# Designing a nanobody against lysine-specific demethylase 4B

The target is lysine-specific demethylase 4B from Neoptera, possibly just one domain of it.

Target sequence: MWKTTFAWHTEDMDLYSINYLHFGAPKTWYAIPPEHGRRLERLANGFFPTNYQSCQSFLRHKMSLISPQILRQYSIPCNKITQEAGEIMITFPYGYHAGFNHGFNCAESTNFATPRWVEYGKRATQCTCSKDMVKISMDTFVKRFQPDRYELWLRGEDIGPHPEDPRQTAAPMPSKMDLL

Starting nanobody, numbered sequentially along the chain: QVQLQESGGGLVQAGGSLRLSCAASGGTFDLILMAWFRQAPGKAREFAAGIFVIIGITDYEDSVKGRFTISRDNAKNTMYLQMNSLKPEDTAVYYCAAAPPEPRLTLRNPSEYAYWGKGTQVTVSS

Predicted structure:
Amino acid sequence: MWKTTFAWHTEDMDLYSINYLHFGAPKTWYAIPPEHGRRLERLANGFFPTNYQSCQSFLRHKMSLISPQILRQYSIPCNKITQEAGEIMITFPYGYHAGFNHGFNCAESTNFATPRWVEYGKRATQCTCSKDMVKISMDTFVKRFQPDRYELWLRGEDIGPHPEDPRQTAAPMPSKMDLL
Amino acid sequence: QVQLQESGGGLVQAGGSLRLSCAASGGTFDLILMAWFRQAPGKAREFAAGIFVIIGITDYEDSVKGRFTISRDNAKNTMYLQMNSLKPEDTAVYYCAAAPPEPRLTLRNPSEYAYWGKGTQVTVSS
Repeated sequence: MWKTTFAWHTEDMDLYSINYLHFGAPKTWYAIPPEHGRRLERLANGFFPTNYQSCQSFLRHKMSLISPQILRQYSIPCNKITQEAGEIMITFPYGYHAGFNHGFNCAESTNFATPRWVEYGKRATQCTCSKDMVKISMDTFVKRFQPDRYELWLRGEDIGPHPEDPRQTAAPMPSKMDLL
Repeated sequence: QVQLQESGGGLVQAGGSLRLSCAASGGTFDLILMAWFRQAPGKAREFAAGIFVIIGITDYEDSVKGRFTISRDNAKNTMYLQMNSLKPEDTAVYYCAAAPPEPRLTLRNPSEYAYWGKGTQVTVSS
């Protein structure tokens, strides 16, 4: 069972992902709408308090299994989709997903960006307990796709809500890694 | 708005070649699926060739496989269909189609394409 599962996560930098199933057994996906991602995080923090104390972004370790039954118990919307061979699955920015393979298969995947993603990438959280975490420089993306906000962002004055969490009212000031 | 414009159609003798182009404009950065469909007189529109833009996976209808090649030039936002060894049965209006990200997609289903060009005529004489 565990050999065929993938744990709850969003993509690095909250990017899109595309997954093509070349051949073999189907892959079942569980996906939480991005607007409910904070609810999953709060639930996970409560179920795994030691992990949360060690790293506030511990879900990025991709080791946390939470059953769909538990999600239903806590009223967190969760979509189930089964991908057959020859089909593409796309996960959206800040879309938590998990799932399993029904057996042996061959799939190919990668991350990608669109202009819509840039606001998510500006606000993506990172694991603080690992030196090997992925960080993408946001400077070129913000300058190219949000030119009217670029100077505000550089000064830490980029006011506006997170696309999926209206309680976040501003984009974080860029880090050194954002400006490389 | 995304707009698709086909070009490169025309009259060609059997055994000849044509290259179709589909230029995309207006919000094209999130197009992840592109394809050519064709419609012969009195027939339904059918899939000819398609490409998943990001991962470069292509698919071809059986009757064109080995003769047609789909490709894309990301710098020009242009998709191409190189058509070799053309047959009279290839005579049709060729339509360019494109789709933005959706949770689940397949190449061959015309209902999954949000944007369509006006078509370009290809006529293959015997």

All structures and outcomes here are computed predictions, not measurements.

## Trial 1

Problem: Binder Asp30 touches target Thr114, and binder Pro101 rests against target Tyr16, Ile90 and Phe112. What follows from changing aspartate 30 to asparagine and proline 101 to leucine?

Solution: The model finds binding less likely, so the start remains the working design. Leu101 adds target Phe92, but Asn30 loses Thr114. Either that loss or a loop loosened without proline could be responsible.

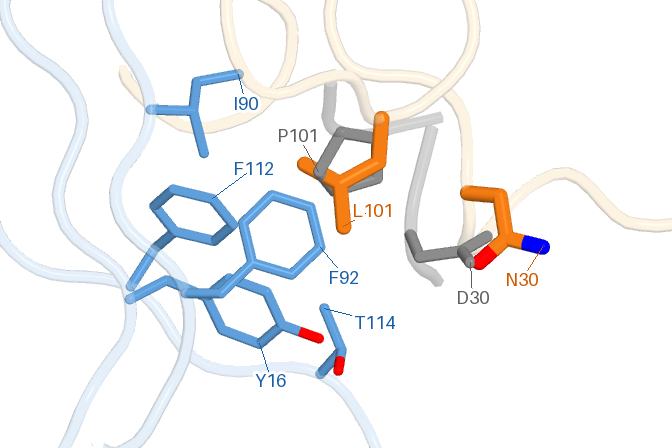
Proline 101 to leucine and aspartate 30 to asparagine near target Phe112 and Thr114, with old side chains gray, new ones orange and target residues blue. Here and below, any dashes link polar atoms that lie close in one sampled model; a bond that most other predictions lack is treated as absent in the text.

## Trial 2

Problem: Binder Ile55 touches target Ile18 and Tyr20, while binder Leu105 forms a backbone hydrogen bond with target Ile88. How do isoleucine 55 to lysine and leucine 105 to tryptophan fare?

Solution: Predicted binding becomes far less likely, and both are dropped. No reliable pose emerges. Charge on a hydrophobic patch, excess bulk, or both may be the cause.

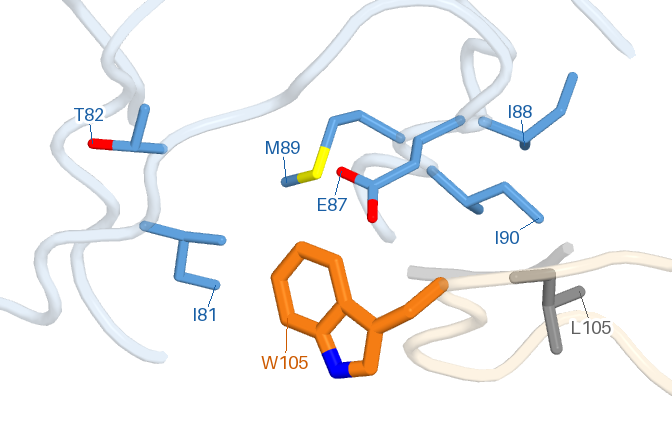
Leucine 105 to tryptophan, laid onto the earlier pose near target Ile88.

## Trial 3

Problem: Binder Phe29 lies against target Pro115, Arg144 and Phe145. What does phenylalanine 29 to aspartate do?

Solution: By the model, binding is about as likely, and Phe29 stays. Aspartate keeps Pro115, loses Phe145 and forms a salt bridge with Arg144, perhaps trading packing for charge pairing.

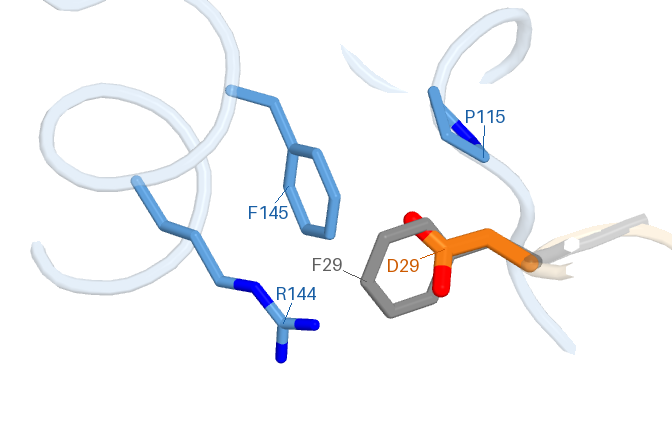
Phenylalanine 29 to aspartate beside target Pro115, Arg144 and Phe145.

## Trial 4

Problem: At that same patch, what about phenylalanine 29 to methionine in the binder?

Solution: The predicted chance of binding hardly moves, and the edit is set aside. Methionine touches target Pro115 and Phe145 but not Arg144, suggesting the ring is dispensable.

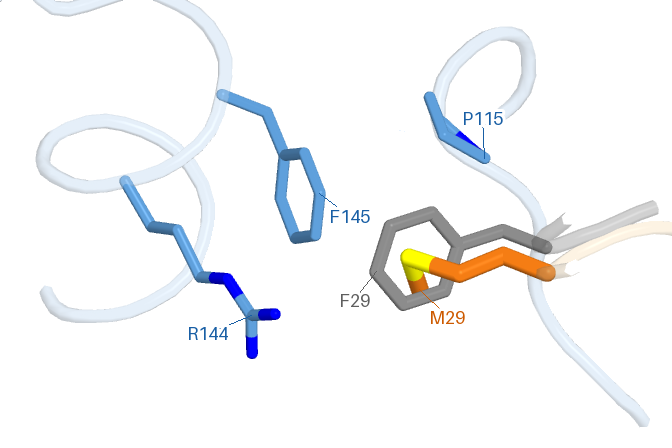
Phenylalanine 29 to methionine beside target Pro115, Arg144 and Phe145.

## Trial 5

Problem: Binder Phe29 still covers that patch, and binder Arg104 touches target Met89. What comes of phenylalanine 29 to serine with arginine 104 to lysine?

Solution: The model sees little difference, so neither is kept. Ser29 retains only target Pro115. Lys104 touches target Ile81, Glu87 and Met89, hydrogen-bonds to Thr82's backbone and forms a salt bridge with Glu87. A gain may be offsetting a loss.

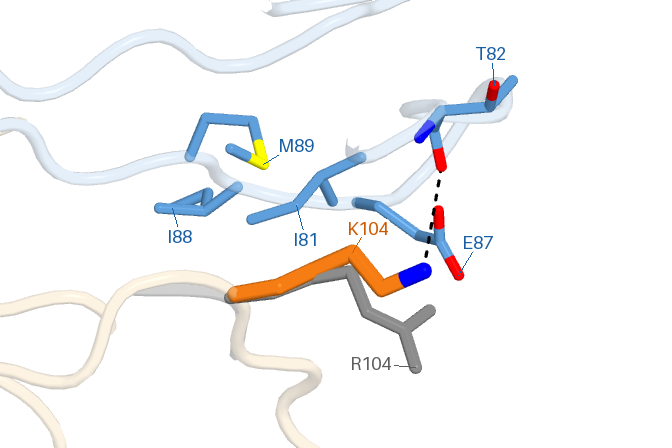
Arginine 104 to lysine among target Ile81, Thr82, Glu87 and Met89.

## Trial 6

Problem: Binder Ile32 meets target Ile90 and Phe112, and binder Ile54 meets target Ile18 and Phe112. What happens with isoleucine 32 to arginine and isoleucine 54 to proline?

Solution: This variant is far less likely to bind, by the model, and is discarded. Its placement is uncertain. Arginine may bury a charge, and proline may distort CDR2.

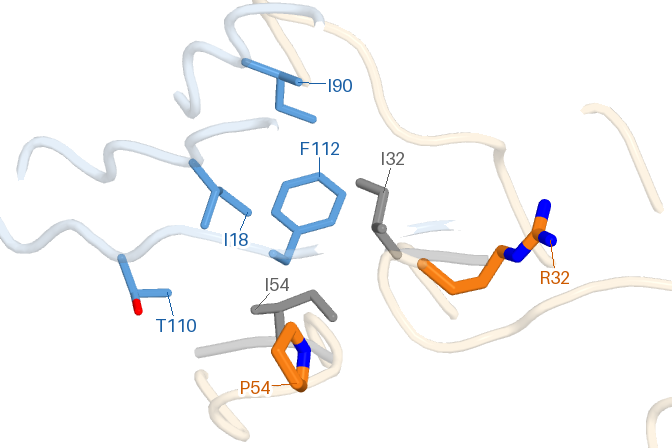
Isoleucine 54 to proline and isoleucine 32 to arginine, laid onto the earlier pose near target Ile18, Ile90 and Phe112.

## Trial 7

Problem: Binder Pro101 touches target Tyr16, Ile90 and Phe112, and binder Leu105 bonds to target Ile88's backbone. Where do proline 101 to phenylalanine and leucine 105 to valine lead?

Solution: Binding is predicted to be less likely, and both are dropped. Val105 keeps the bond and packs against Ile88. Phe101 trades Tyr16 and Ile90 for target Thr114, while binder Phe29 and Asp30 lose contacts. As in trial 1, proline's compact rigidity may be missed.

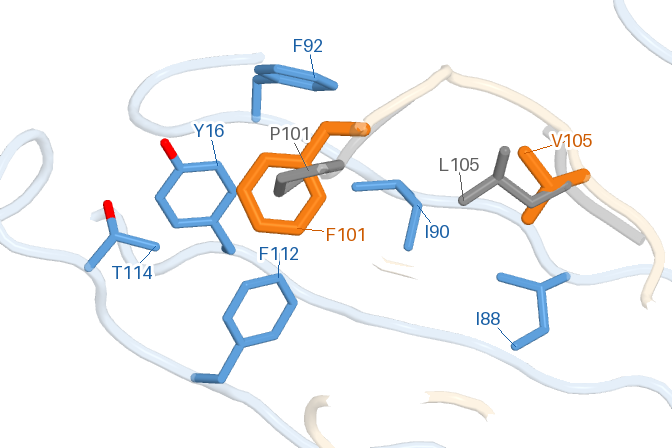
Proline 101 to phenylalanine and leucine 105 to valine near target Tyr16, Ile88 and Phe112.

## Trial 8

Problem: Binder Glu102 grazes target Ile90 and Phe92, and binder Thr106 brushes target Gly86 and Glu87. Do glutamate 102 to arginine and threonine 106 to serine matter?

Solution: Modelled binding is about as likely, and the working design stands. Arg102 remains marginal and Ser106 makes no lasting contact, so both positions seem peripheral.

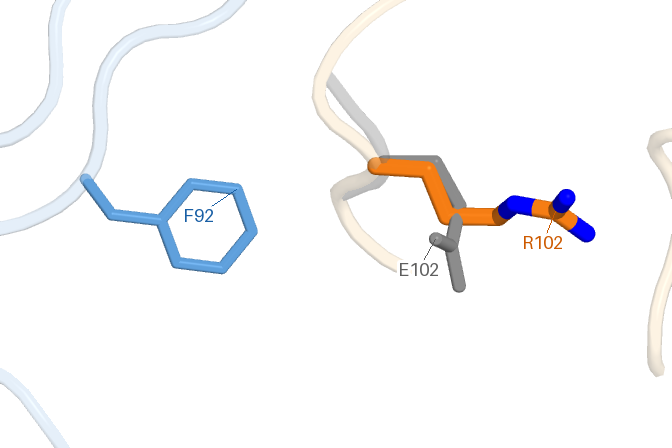
Glutamate 102 to arginine near target Phe92.

## Trial 9

Problem: Binder Ile55 touches target Ile18 and Tyr20. Binder Pro103 touches target Phe92 and forms a backbone hydrogen bond with Ile90. How do isoleucine 55 to leucine and proline 103 to isoleucine fare?

Solution: The model rates this pair more likely to bind, and it becomes the working design. Leu55 keeps Ile18 and exchanges Tyr20 for target Glu108 and Thr110. Ile103 leaves Phe92 but keeps the bond. Leucine's branching may fit these strands better, though the edits cannot be separated.

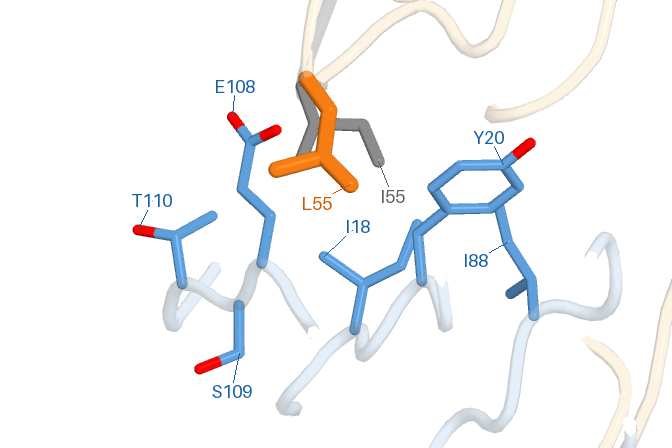
Isoleucine 55 to leucine among target Ile18, Tyr20, Glu108 and Thr110.

## Trial 10

Problem: Binder Val53 has no stable target contact. Binder Arg104 now touches target Ile81, Glu87 and Met89 and hydrogen-bonds to Thr82's backbone. What do valine 53 to leucine and arginine 104 to lysine bring?

Solution: Binding becomes more likely in the model, and both carry forward. Lys104 preserves those contacts and adds a salt bridge with Glu87, while binder Leu105 now packs against target Ile88. The bridge may help, but it brought no net gain alongside Ser29 in trial 5, and Leu53, still out of contact, could act indirectly.

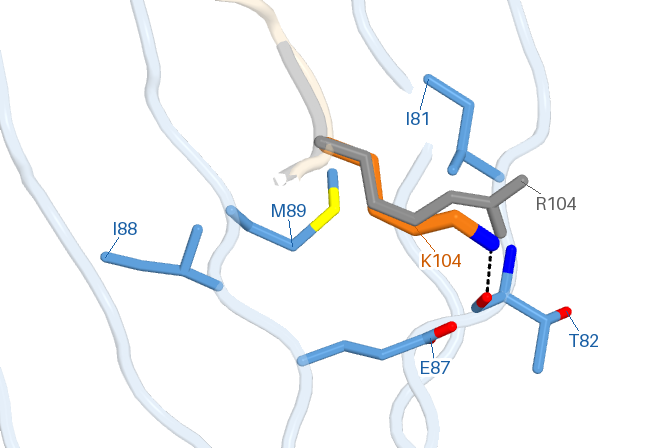
Arginine 104 to lysine near target Thr82, Glu87 and Met89.

## Trial 11

Problem: Binder Glu102 still only skims target Ile90 and Phe92. What does glutamate 102 to serine change?

Solution: The predicted likelihood of binding holds about level, and Glu102 stays. Serine skims the same residues, so charge here seems unimportant.

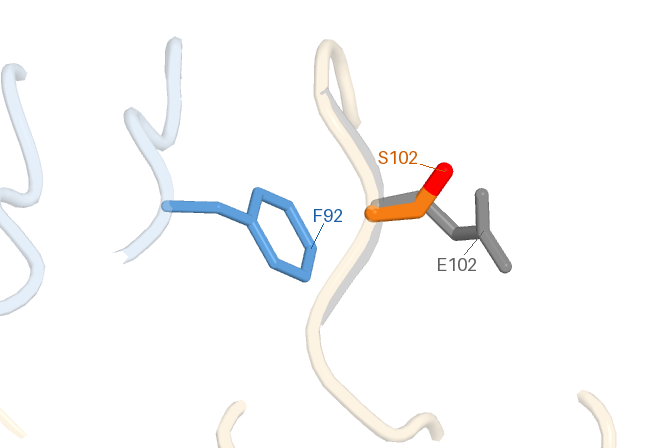
Glutamate 102 to serine near target Phe92.

## Trial 12

Problem: Binder Asp30 now only brushes target Thr114, and binder Ile57 rests on target Tyr20. What follows from aspartate 30 to glutamate and isoleucine 57 to glutamine?

Solution: The model makes binding far less likely, and neither survives. Glu30 packs against Thr114 and Gln57 still meets Tyr20, but binder Ile103 and Lys104 lose target Ile81, and Leu105 loses its packing with Ile88. Polar glutamine may suit the ring poorly, though the contacts hardly explain so large a drop.

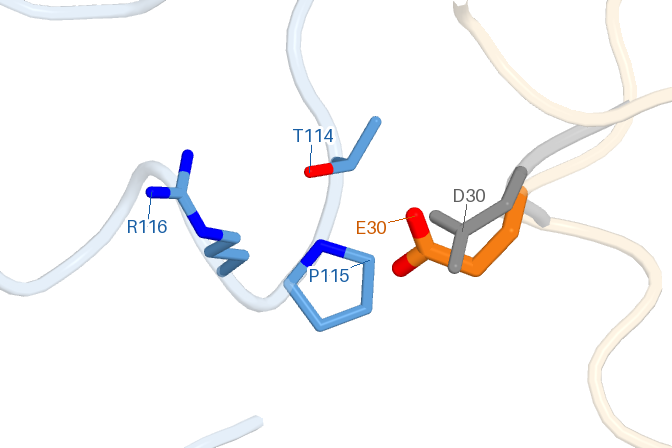
Aspartate 30 to glutamate near target Thr114, Pro115 and Arg116.

## Trial 13

Problem: Binder Ile103 and Leu105 touch target Ile81 and Ile88 respectively, and form backbone hydrogen bonds with Ile90 and Ile88. What about isoleucine 103 to tyrosine with leucine 105 to tryptophan?

Solution: The pair is far less likely to bind, by the model, and is dropped. No dependable pose forms. Large rings may crowd the paired backbones. Trp105 also appeared in trial 2, but is never tested alone.

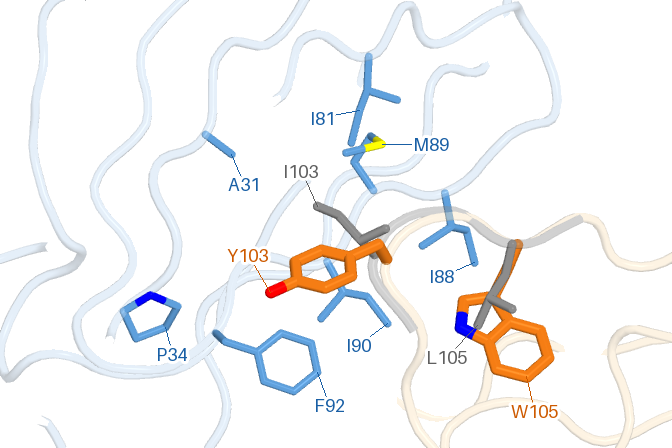
Isoleucine 103 to tyrosine and leucine 105 to tryptophan, laid onto the earlier pose near target Ile81, Ile88 and Ile90.

## Trial 14

Problem: Binder Phe52 touches target Tyr20 and Ile88, while binder Ile103 touches target Ile81 and bonds to Ile90's backbone. How do phenylalanine 52 to tyrosine and isoleucine 103 to leucine compare?

Solution: Predicted binding is about as likely, so the working design holds. Both keep their contacts. Tyr52 adds a hydrogen bond to target Gly86's backbone and Leu103 adds target Met89, apparently without net benefit.

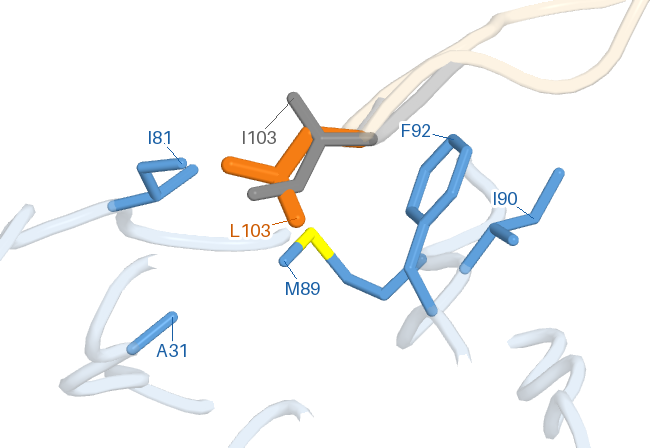
Isoleucine 103 to leucine near target Ile81, Met89 and Ile90.

## Trial 15

Problem: Binder Phe52 still lies against target Tyr20 and Ile88. What does phenylalanine 52 to asparagine do?

Solution: By the model, binding is more likely, and the edit is kept. Asn52 only grazes target Ile18 and Ile88. Binder Leu33 takes up packing with Ile88 as Leu105 gives it up, binder Leu55 gains target Ser109, and Phe29 regains Arg144. Removing the ring may let neighbouring residues settle closer.

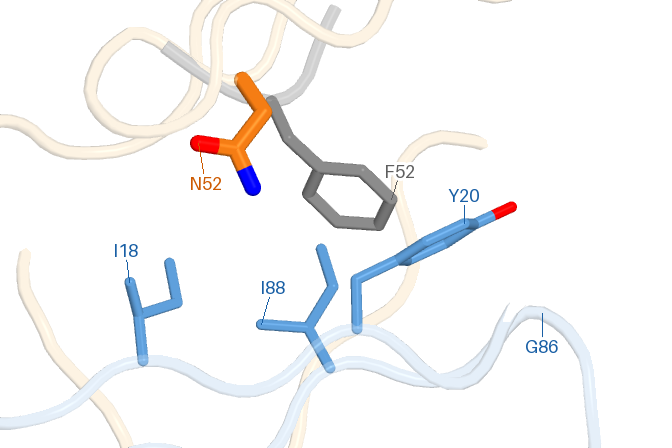
Phenylalanine 52 to asparagine near target Ile18, Tyr20 and Ile88.

## What this target wants

The best design comes from trial 15 and carries Asn52, Leu53, Leu55, Ile103 and Lys104. The model gives it a confident interface and rates it far more likely to bind than the start.

Final sequence: QVQLQESGGGLVQAGGSLRLSCAASGGTFDLILMAWFRQAPGKAREFAAGINLILGITDYEDSVKGRFTISRDNAKNTMYLQMNSLKPEDTAVYYCAAAPPEIKLTLRNPSEYAYWGKGTQVTVSS

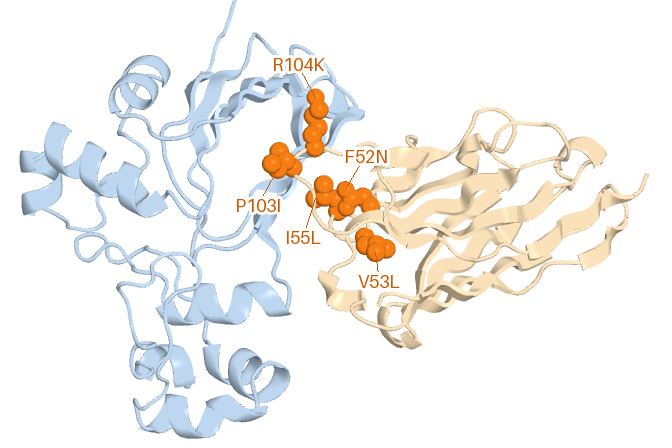
The final complex, with the target pale blue, the binder pale orange and side chains that differ from the start as orange spheres.

The predictions favor aliphatic side chains at binder positions 32, 33, 54, 55 and 57, covering a strand surface that includes target Ile18, Tyr20, Ile88, Ile90 and Phe112. Binder Pro101 completes this cover, and asparagine is preferred to a ring at 52.

In CDR3, they favor moderate aliphatic residues at 103 and 105, whose backbones pair with target Ile90 and Ile88, and lysine at 104 facing target Glu87. Binder positions 29 and 102 appear tolerant.

The predictions discourage charged or polar replacements at binder positions 32, 55 and 57, proline at 54, large rings at 103 and 105, and replacing Pro101 or Asp30. Each of these warnings comes from paired edits, so individual blame remains uncertain.